Student: The target is molybdopterin adenylyltransferase from Bacteria, possibly one domain of it. What are the two sequences?

Tutor: Target: MITVAVLTVSDKGSIGEREDLSGPLIKDMLKSIDAEVKHYDILPDEKELIKEKLIKYSKEVDLIITTGGTGLSPRDVTPEATLEVIDREVAGIAEAMRSEGLKKTSRSMLSRAVAGMKGRSLIINLPGSPKAVKENLAVILDVIPHAIDKIKGDTKECAR
Starting nanobody, numbered sequentially along the chain: QVQLQESGGGLVQPGGSLRLSCAASGSGFDFDIMGWYRQAPGKQRELVAAIFSDGDTFYADSVKGRFTISRDNAKNTVYLQMNSLKPEDTAVYYCTAFDEETGVQYWGQGTQVTVSS

In silico complex, binder last:
Amino acid sequence: MITVAVLTVSDKGSIGEREDLSGPLIKDMLKSIDAEVKHYDILPDEKELIKEKLIKYSKEVDLIITTGGTGLSPRDVTPEATLEVIDREVAGIAEAMRSEGLKKTSRSMLSRAVAGMKGRSLIINLPGSPKAVKENLAVILDVIPHAIDKIKGDTKECAR
Amino acid sequence: QVQLQESGGGLVQPGGSLRLSCAASGSGFDFDIMGWYRQAPGKQRELVAAIFSDGDTFYADSVKGRFTISRDNAKNTVYLQMNSLKPEDTAVYYCTAFDEETGVQYWGQGTQVTVSS
């Protein structure tokens, strides 16, 4: 069973001005891969708060999914927070999401989403809109279990 | 100025059915997502069901198999068919519509659903 933390990054969501549609969708979609959401937070678009949560949850869960803060707005800082936390980038994950998204809209090329590893955890940025979350997560959902196995198995193989 | 109007709530016995409707009105718009939230007394508002303009659907686990969401894009109307109702479904049900281009979320005023024997 894969353990998960979901972080919704939204200034309006963090102060209750907007209901989070994306978090519930992510939780529902993750059930198809036997994943359980252990933590769910809504954070403002503040880089240091995002980093703090990414670091904390990388010690507690196998997978961290963020939604929001990946566009071109000056307030969009989730990729920068993620890059400052991760040990290694897993560029193929974000590339696959952008590539499939381009089949539907040219706006997909503007995504600054990243994915990477911190310790034994995988961190993946998703866009903030519920439609984009549904579309992007669906692209990579079936590879997540294998990725988590490799992150854990590579450590065990090295130890022997 | 988008306005959402819910209808179809009421009192029903356990095992019964209700059909909620929500009509969107206002100047020209096309919503990628319409849906329903509910709020029981003393609880936080929760997403119940949503439907995308392409017909894809989402349901909370607590209602899967019992509720069916549908939409009529020509009328900008969303429907929630609620079957096999349980006392736990008692709540105010709110219609919502989300405009992906502006990021604006619109809300109706809510309709009460009460499931009681």
């Amino acid at each position: 069973m894969i353990t998960v933390a979901v972080l919704t990054v939204s200034d309006k969501g963090s102060i209750g001005e907007r209901e989070d549609l994306s978090g519930p969708l992510i939780k529902d979609m993750l059930k198809s891969i036997d994943a359980e959401v252990k933590h769910y937070d809504i954070l403002p678009d503040e880089k240091e708060l995002i980093k703090e949560k990414l670091i904390k949850y990388s010690k507690e869960v196998d997978l961290i999914i963020t939604t929001g803060g990946t566009g071109l707005s000056p307030r969009d800082v989730t990729p920068e927070a993620t890059l400052e936390v991760i040990d290694r980038e897993v560029a193929g994950i974000a590339e696959a999401m952008r590539s499939e998204g381009l089949k539907k809209t040219s706006r997909s090329m503007l995504s600054r989403a990243v994915a990477g590893m911190k310790g034994r955890s995988l961190i993946i940025n998703l866009p903030g809109s519920p439609k984009a979350v549904k579309e992007n997560l669906a692209v990579i959902l079936d590879v997540i279990p294998h990725a988590i196995d490799k992150i854990k198995g590579d450590t065990k193989e090295c130890a022997r | 100025q988008v306005q959402l109007q819910e209808s179809g709530g009421g009192l029903v016995q356990p095992g019964g059915s209700l059909r909620l409707s929500c009509a969107a009105s206002g100047s020209g718009f096309d919503f990628d997502i319409m849906g329903w939230y509910r709020q029981a007394p003393g609880k936080q508002r929760e997403l119940v069901a949503a439907i995308f303009s392409d017909g894809d659907t989402f349901y909370a686990d607590s209602v899967k198999g019992r509720f069916t969401i549908s939409r009529d894009n020509a009328k900008n109307t969303v429907y929630l068919q609620m079957n096999s109702l349980k006392p736990e479904d008692t709540a105010v049900y709110y219609c919502t519509a989300f405009d992906e281009e502006t990021g604006v979320q619109y809300w109706g005023q809510g309709t009460q659903v009460t499931v009681s024997s």
Both the complexes and the verdicts on binding are computed, not measured.

Student: Start with Phe52→Leu, in CDR2. After this mutation, does the binder bind the target more or less avidly?

Tutor: Less avidly, it seems from the prediction. In the baseline, Phe52 lies against the target's Pro130 and Lys131, at the start of a helix. The model can't place Leu52 with any confidence. Leucine is greasy too, but smaller and without a ring, so it probably covers this patch less well.

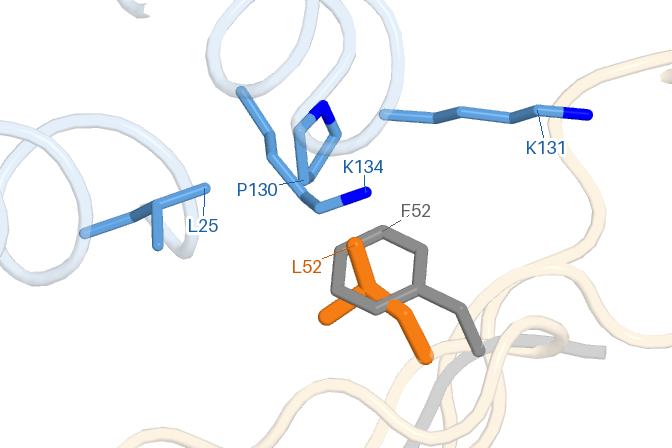
Phe52→Leu beside target residues Leu25, Pro130, Lys131 and Lys134, with the old side chain gray, the new one orange and the target blue. Only one of the repeated predictions is pictured each time, with dashes for its possible hydrogen bonds; only those that persist from model to model count as bonds in the text.

Student: Suppose Phe52→Tyr were introduced instead, keeping the ring. What would happen to binding?

Tutor: It would probably weaken, by the same modelling. Tyr52 also lacks a dependable position, so the contacts with the target's Pro130 and Lys131 can't be counted on. The ring is still there, so the added polar hydroxyl may be what suits this spot poorly.

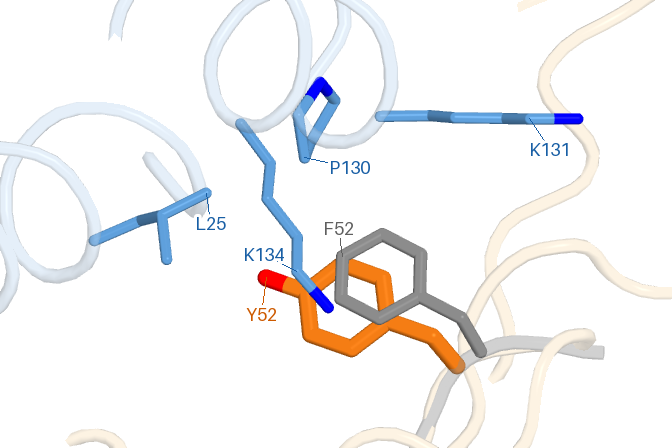
Phe52→Tyr beside target residues Leu25, Pro130, Lys131 and Lys134.

Student: And after Phe52→Ile, how well does this binder bind?

Tutor: Probably less well than before, the prediction says. Ile52 is not placed reliably either. Like leucine it is greasy but has no flat ring, which may leave Pro130 and Lys131 less well covered. The baseline is still the starting design.

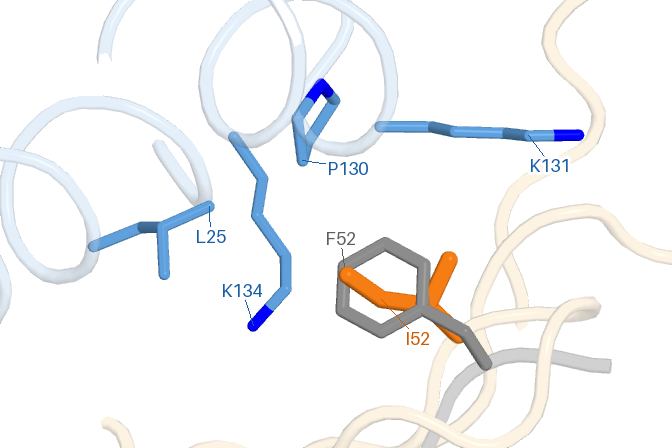
Phe52→Ile beside target residues Leu25, Pro130, Lys131 and Lys134.

Student: Now CDR1. Tell me whether the Ile33→Pro variant gains or loses affinity for the target.

Tutor: It gains affinity, and by a large predicted margin, so Pro33 joins the baseline. The contacts don't explain why. Ile33 touches the target's Pro130, and so does Pro33. Nearby, the binder's Phe98 moves from Leu21 to Ser129, and Glu100 loses a hydrogen bond to the backbone of Lys131.

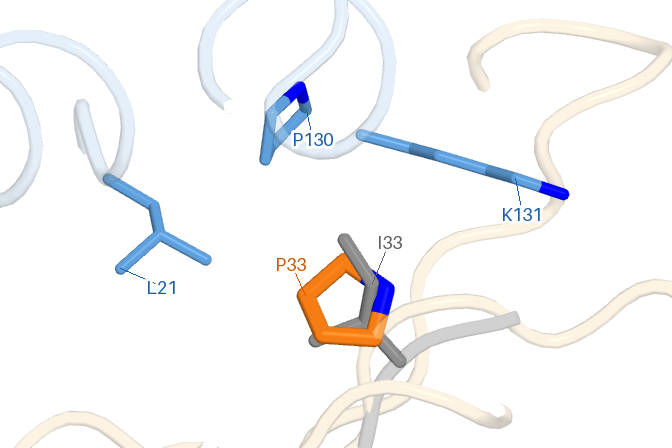
Ile33→Pro beside target residues Leu21, Pro130 and Lys131.

Student: Next door in CDR1, after Asp32→Ser, does the binder bind more or less avidly?

Tutor: Less avidly, it seems from the model. Asp32 forms a salt bridge with the target's Lys131 and rests against it. Ser32 hardly reaches that lysine. Serine is small and uncharged, so losing the charge pair is the likely cost. Phe98 regains Leu21, but that doesn't make up for it.

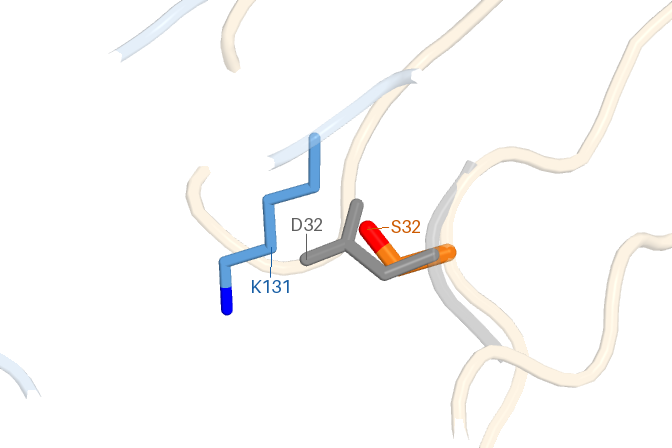
Asp32→Ser beside target residue Lys131.

Student: Suppose Pro33→Leu/Phe58→Tyr were introduced, one mutation in CDR1 and one in CDR2. What would happen to binding?

Tutor: It would probably weaken, as predicted, and the pair can't be split into separate effects. The contacts give little explanation. Leu33 still touches Pro130, and Tyr58 keeps Pro24 and Asp28 while adding Leu25, all on the target. Elsewhere, Phe98 gains Leu21, while Glu100 no longer rests on Lys131.

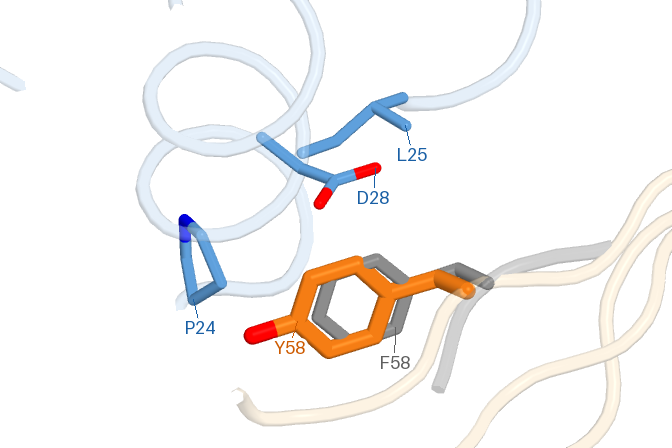
Phe58→Tyr beside target residues Pro24, Leu25 and Asp28.

Student: In CDR3, after Phe98→Val/Glu100→His, how well does the binder bind?

Tutor: Probably less well than before, on the computed ranking. Phe98 sits on the target's Ser129 and Pro130, whereas the smaller Val98 makes no lasting contact. Glu100 has a hydrogen bond to Ser129 and lies on Lys131; His100 keeps only Lys131. Lost greasy surface and lost negative charge could both matter, but nothing here separates them.

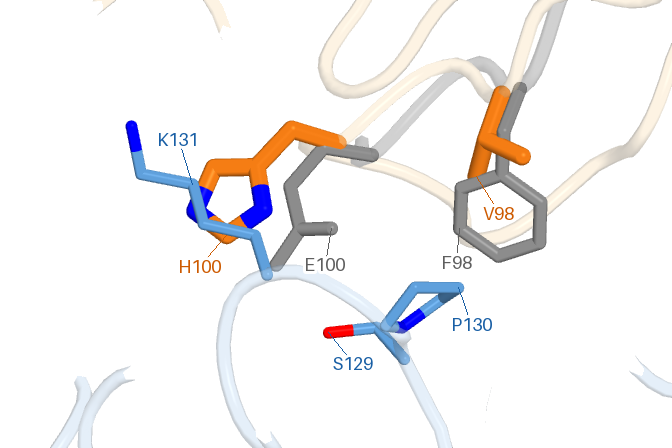
Phe98→Val/Glu100→His beside target residues Ser129, Pro130 and Lys131.

Student: Also in CDR3, tell me whether the Glu101→Arg variant gains or loses affinity.

Tutor: Neither; predicted affinity is about unchanged, so the baseline keeps Glu101. That glutamate has a salt bridge with the target's Arg107, and Arg101, carrying the same charge as Arg107, makes no stable contact. The salt bridge therefore seems to contribute little.

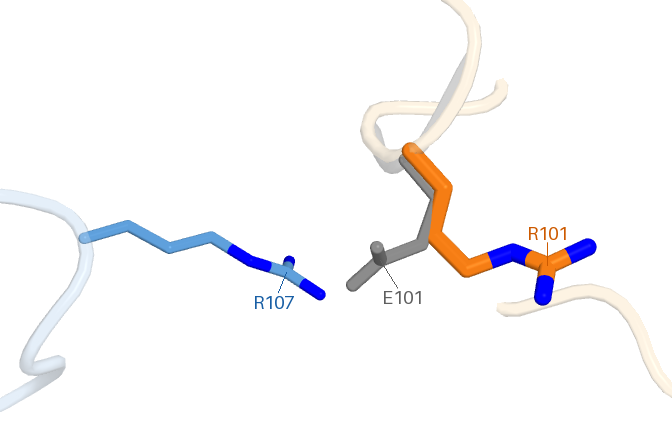
Glu101→Arg beside target residue Arg107.

Student: Back to CDR2. After Asp56→Tyr, does the binder bind more or less avidly?

Tutor: More avidly, it seems from the prediction, and Tyr56 enters the baseline. Asp56 pairs its charge with the target's Lys134. Tyr56 gives up that salt bridge but still lies on Lys134 and adds a hydrogen bond to Asp28. A larger side chain that is both aromatic and polar may simply use this spot better. Around it, Phe52 gains Leu25, and Phe58 and Phe98 both gain Leu21, though Lys64 loses its salt bridge with Asp28.

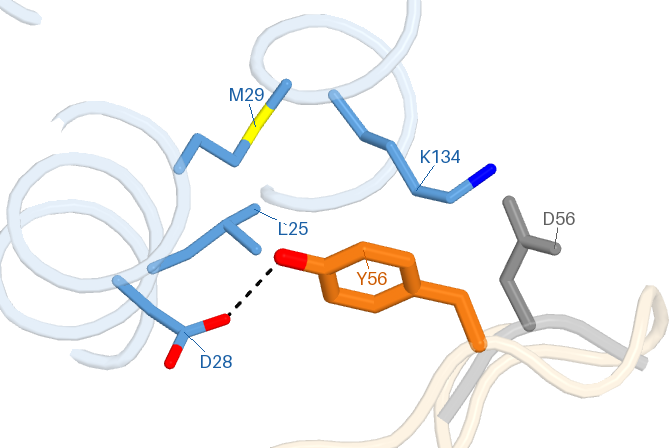
Asp56→Tyr beside target residues Leu25, Asp28, Met29 and Lys134.

Student: Suppose Phe52→Tyr/Tyr56→Asp were introduced, the second restoring the original Asp56. What would happen to binding?

Tutor: It would probably weaken, and by a lot, according to the model. Tyr52 keeps Pro130, Lys131 and Lys134 but loses Leu25. Asp56 recovers its salt bridge with Lys134 but gives up the hydrogen bond to Asp28. Ala50 and Phe58 also come away from Leu21. Each change also looked unfavorable in earlier comparisons, but their shares here are unknown.

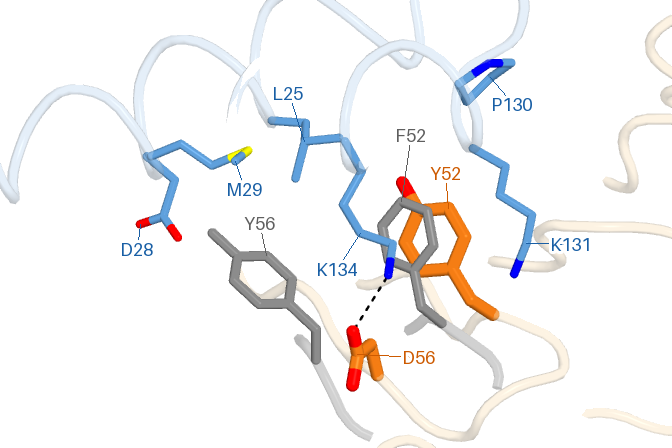
Phe52→Tyr/Tyr56→Asp beside target residues Leu25, Asp28, Met29, Pro130, Lys131 and Lys134.

Student: Same two positions: after Phe52→Glu/Tyr56→Arg, how well does it bind?

Tutor: Probably much less well than before, the prediction says. Neither new side chain settles into a trustworthy position, so the contacts of Phe52 and Tyr56 are both in doubt. Glu52 swaps a greasy ring for a charge, and Arg56 has the same charge as nearby Lys134; either could hurt.

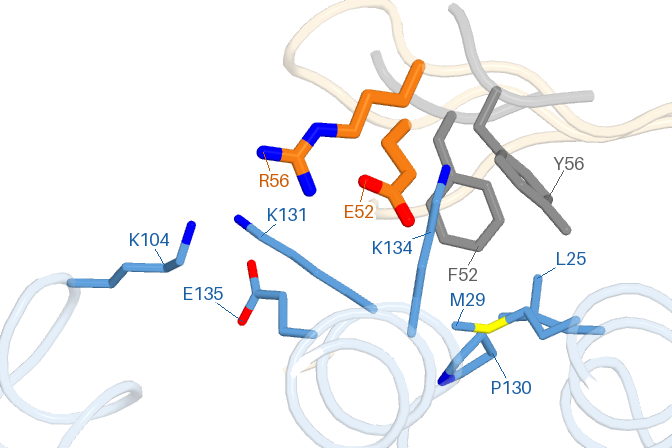
Phe52→Glu/Tyr56→Arg beside target residues including Leu25, Pro130, Lys131 and Lys134.

Student: Tell me whether the Asp30→Glu/Thr57→Tyr variant, changed in CDR1 and CDR2, gains or loses affinity.

Tutor: It gains affinity, as predicted, and both mutations are carried forward. The contacts don't say why, or which one matters. Position 30 has no lasting contact with the target before or after, and position 57 only grazes Asp28 either way. Elsewhere, Tyr56 gains Leu25 and Glu101 loses its salt bridge with Arg107.

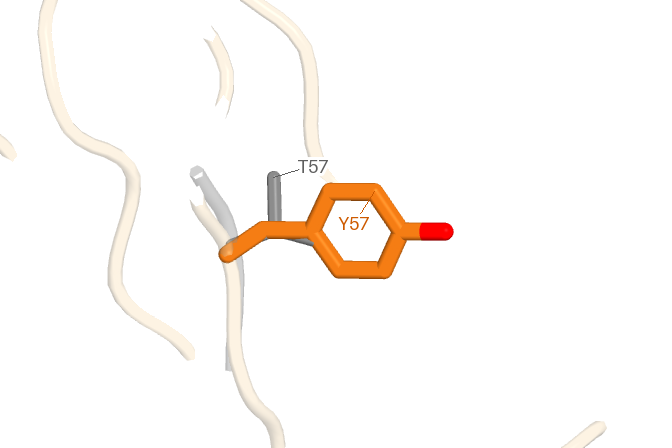
Thr57→Tyr, with no target residue close enough to be drawn.

Student: In CDR2, after Phe58→Lys, does the binder bind more or less avidly?

Tutor: Far less avidly, it seems from the modelling. Phe58 spans the target's Leu21, Pro24, Leu25 and Asp28. Lys58 forms a salt bridge with Asp28 and still touches Pro24, but loses both leucines. Tyr56 also loses its hydrogen bond to Asp28. One new charge pair probably can't repay the lost greasy contact.

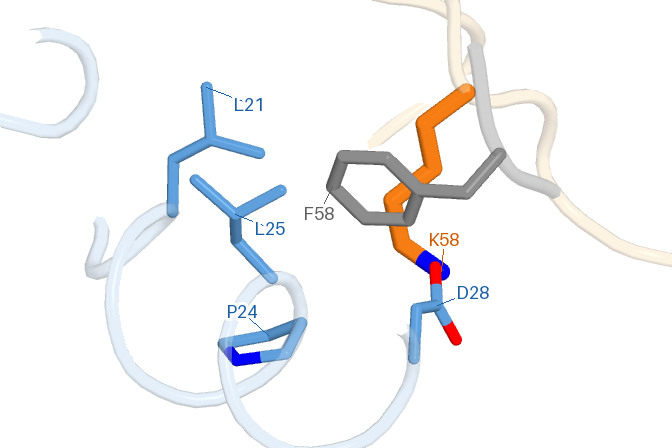
Phe58→Lys beside target residues Leu21, Pro24, Leu25 and Asp28.

Student: Suppose Phe52→Asn were introduced. What would happen to binding?

Tutor: It would probably weaken greatly, on the computed ranking. Phe52 now covers Leu25, Pro130, Lys131 and Lys134, and Asn52 has no reliable position among them. Asparagine is small and polar, a likely mismatch for a place that a large greasy ring fills.

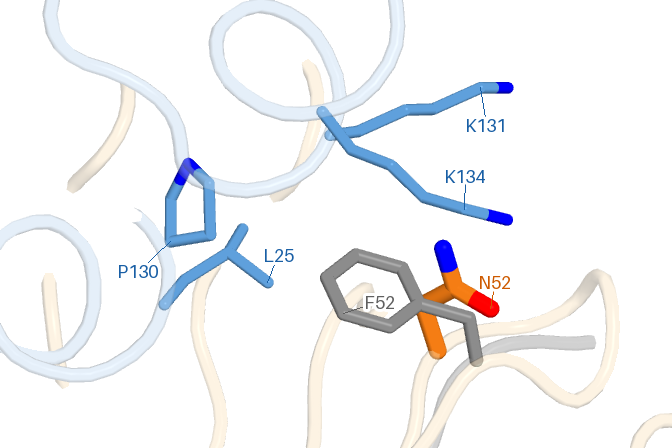
Phe52→Asn beside target residues Leu25, Pro130, Lys131 and Lys134.

Student: After Phe52→Val/Glu101→Gln, in CDR2 and CDR3, how well does it bind?

Tutor: Probably far less well than before, by the same prediction. Val52 keeps Leu25 and Lys134 but loses Pro130 and Lys131, perhaps because it is smaller. At position 101, the backbone hydrogen bond to Arg107 disappears. Asp61 gains a salt bridge with Lys31, which evidently isn't enough. The two mutations can't be judged separately.

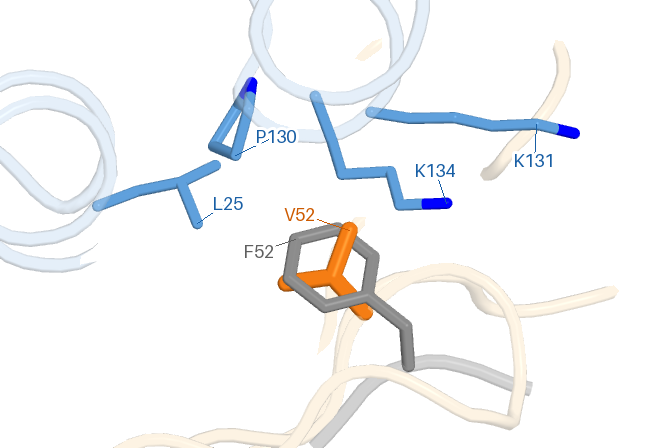
Phe52→Val beside target residues Leu25, Pro130, Lys131 and Lys134.

Student: So which design comes out best overall?

Tutor: The one carrying Asp30→Glu, Ile33→Pro, Asp56→Tyr and Thr57→Tyr, predicted to bind far better than the start.
Final nanobody: QVQLQESGGGLVQPGGSLRLSCAASGSGFEFDPMGWYRQAPGKQRELVAAIFSDGYYFYADSVKGRFTISRDNAKNTVYLQMNSLKPEDTAVYYCTAFDEETGVQYWGQGTQVTVSS

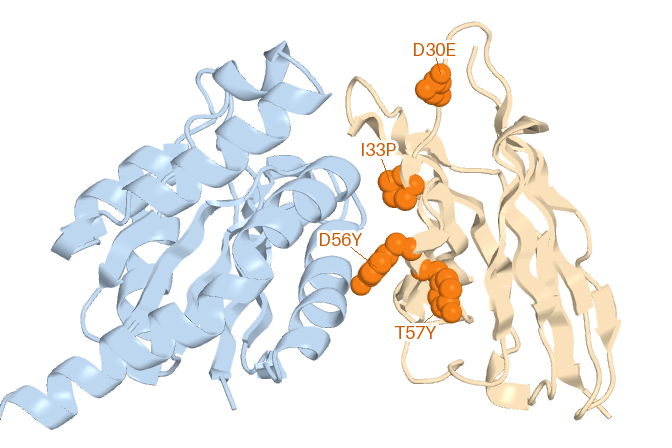
The whole final complex, target pale blue and binder pale orange, with the side chains that differ from the start as orange spheres.

Student: What does this target want from a binder?

Tutor: The predictions favor large greasy rings in CDR2, set against the helix residues Leu21, Pro24, Leu25 and Pro130. Keep Phe at 52: Leu, Ile, Tyr and Asn each lose on their own, and Glu and Val lose in pairs. Keep Phe at 58 too: Lys is much worse, while Tyr lost only alongside Pro33→Leu, so it remains uncertain.

At 56, Tyr is favored over Asp, touching Lys134 and bonding to Asp28; Arg failed, but only in a pair. In CDR1, a negative charge at 32 suits Lys131, and Pro at 33 beats Ile for reasons the contacts don't show. In CDR3, keeping Phe98 and Glu100 is the cautious choice, since they were changed only together. Position 101 tolerates Arg, at least in the earlier baseline. Glu30 and Tyr57 help as a pair, without a clear cause.

What to avoid is trading the greasy contacts at 52 or 58 for polar or charged groups: even a new salt bridge, as with Lys58, doesn't make up the predicted loss.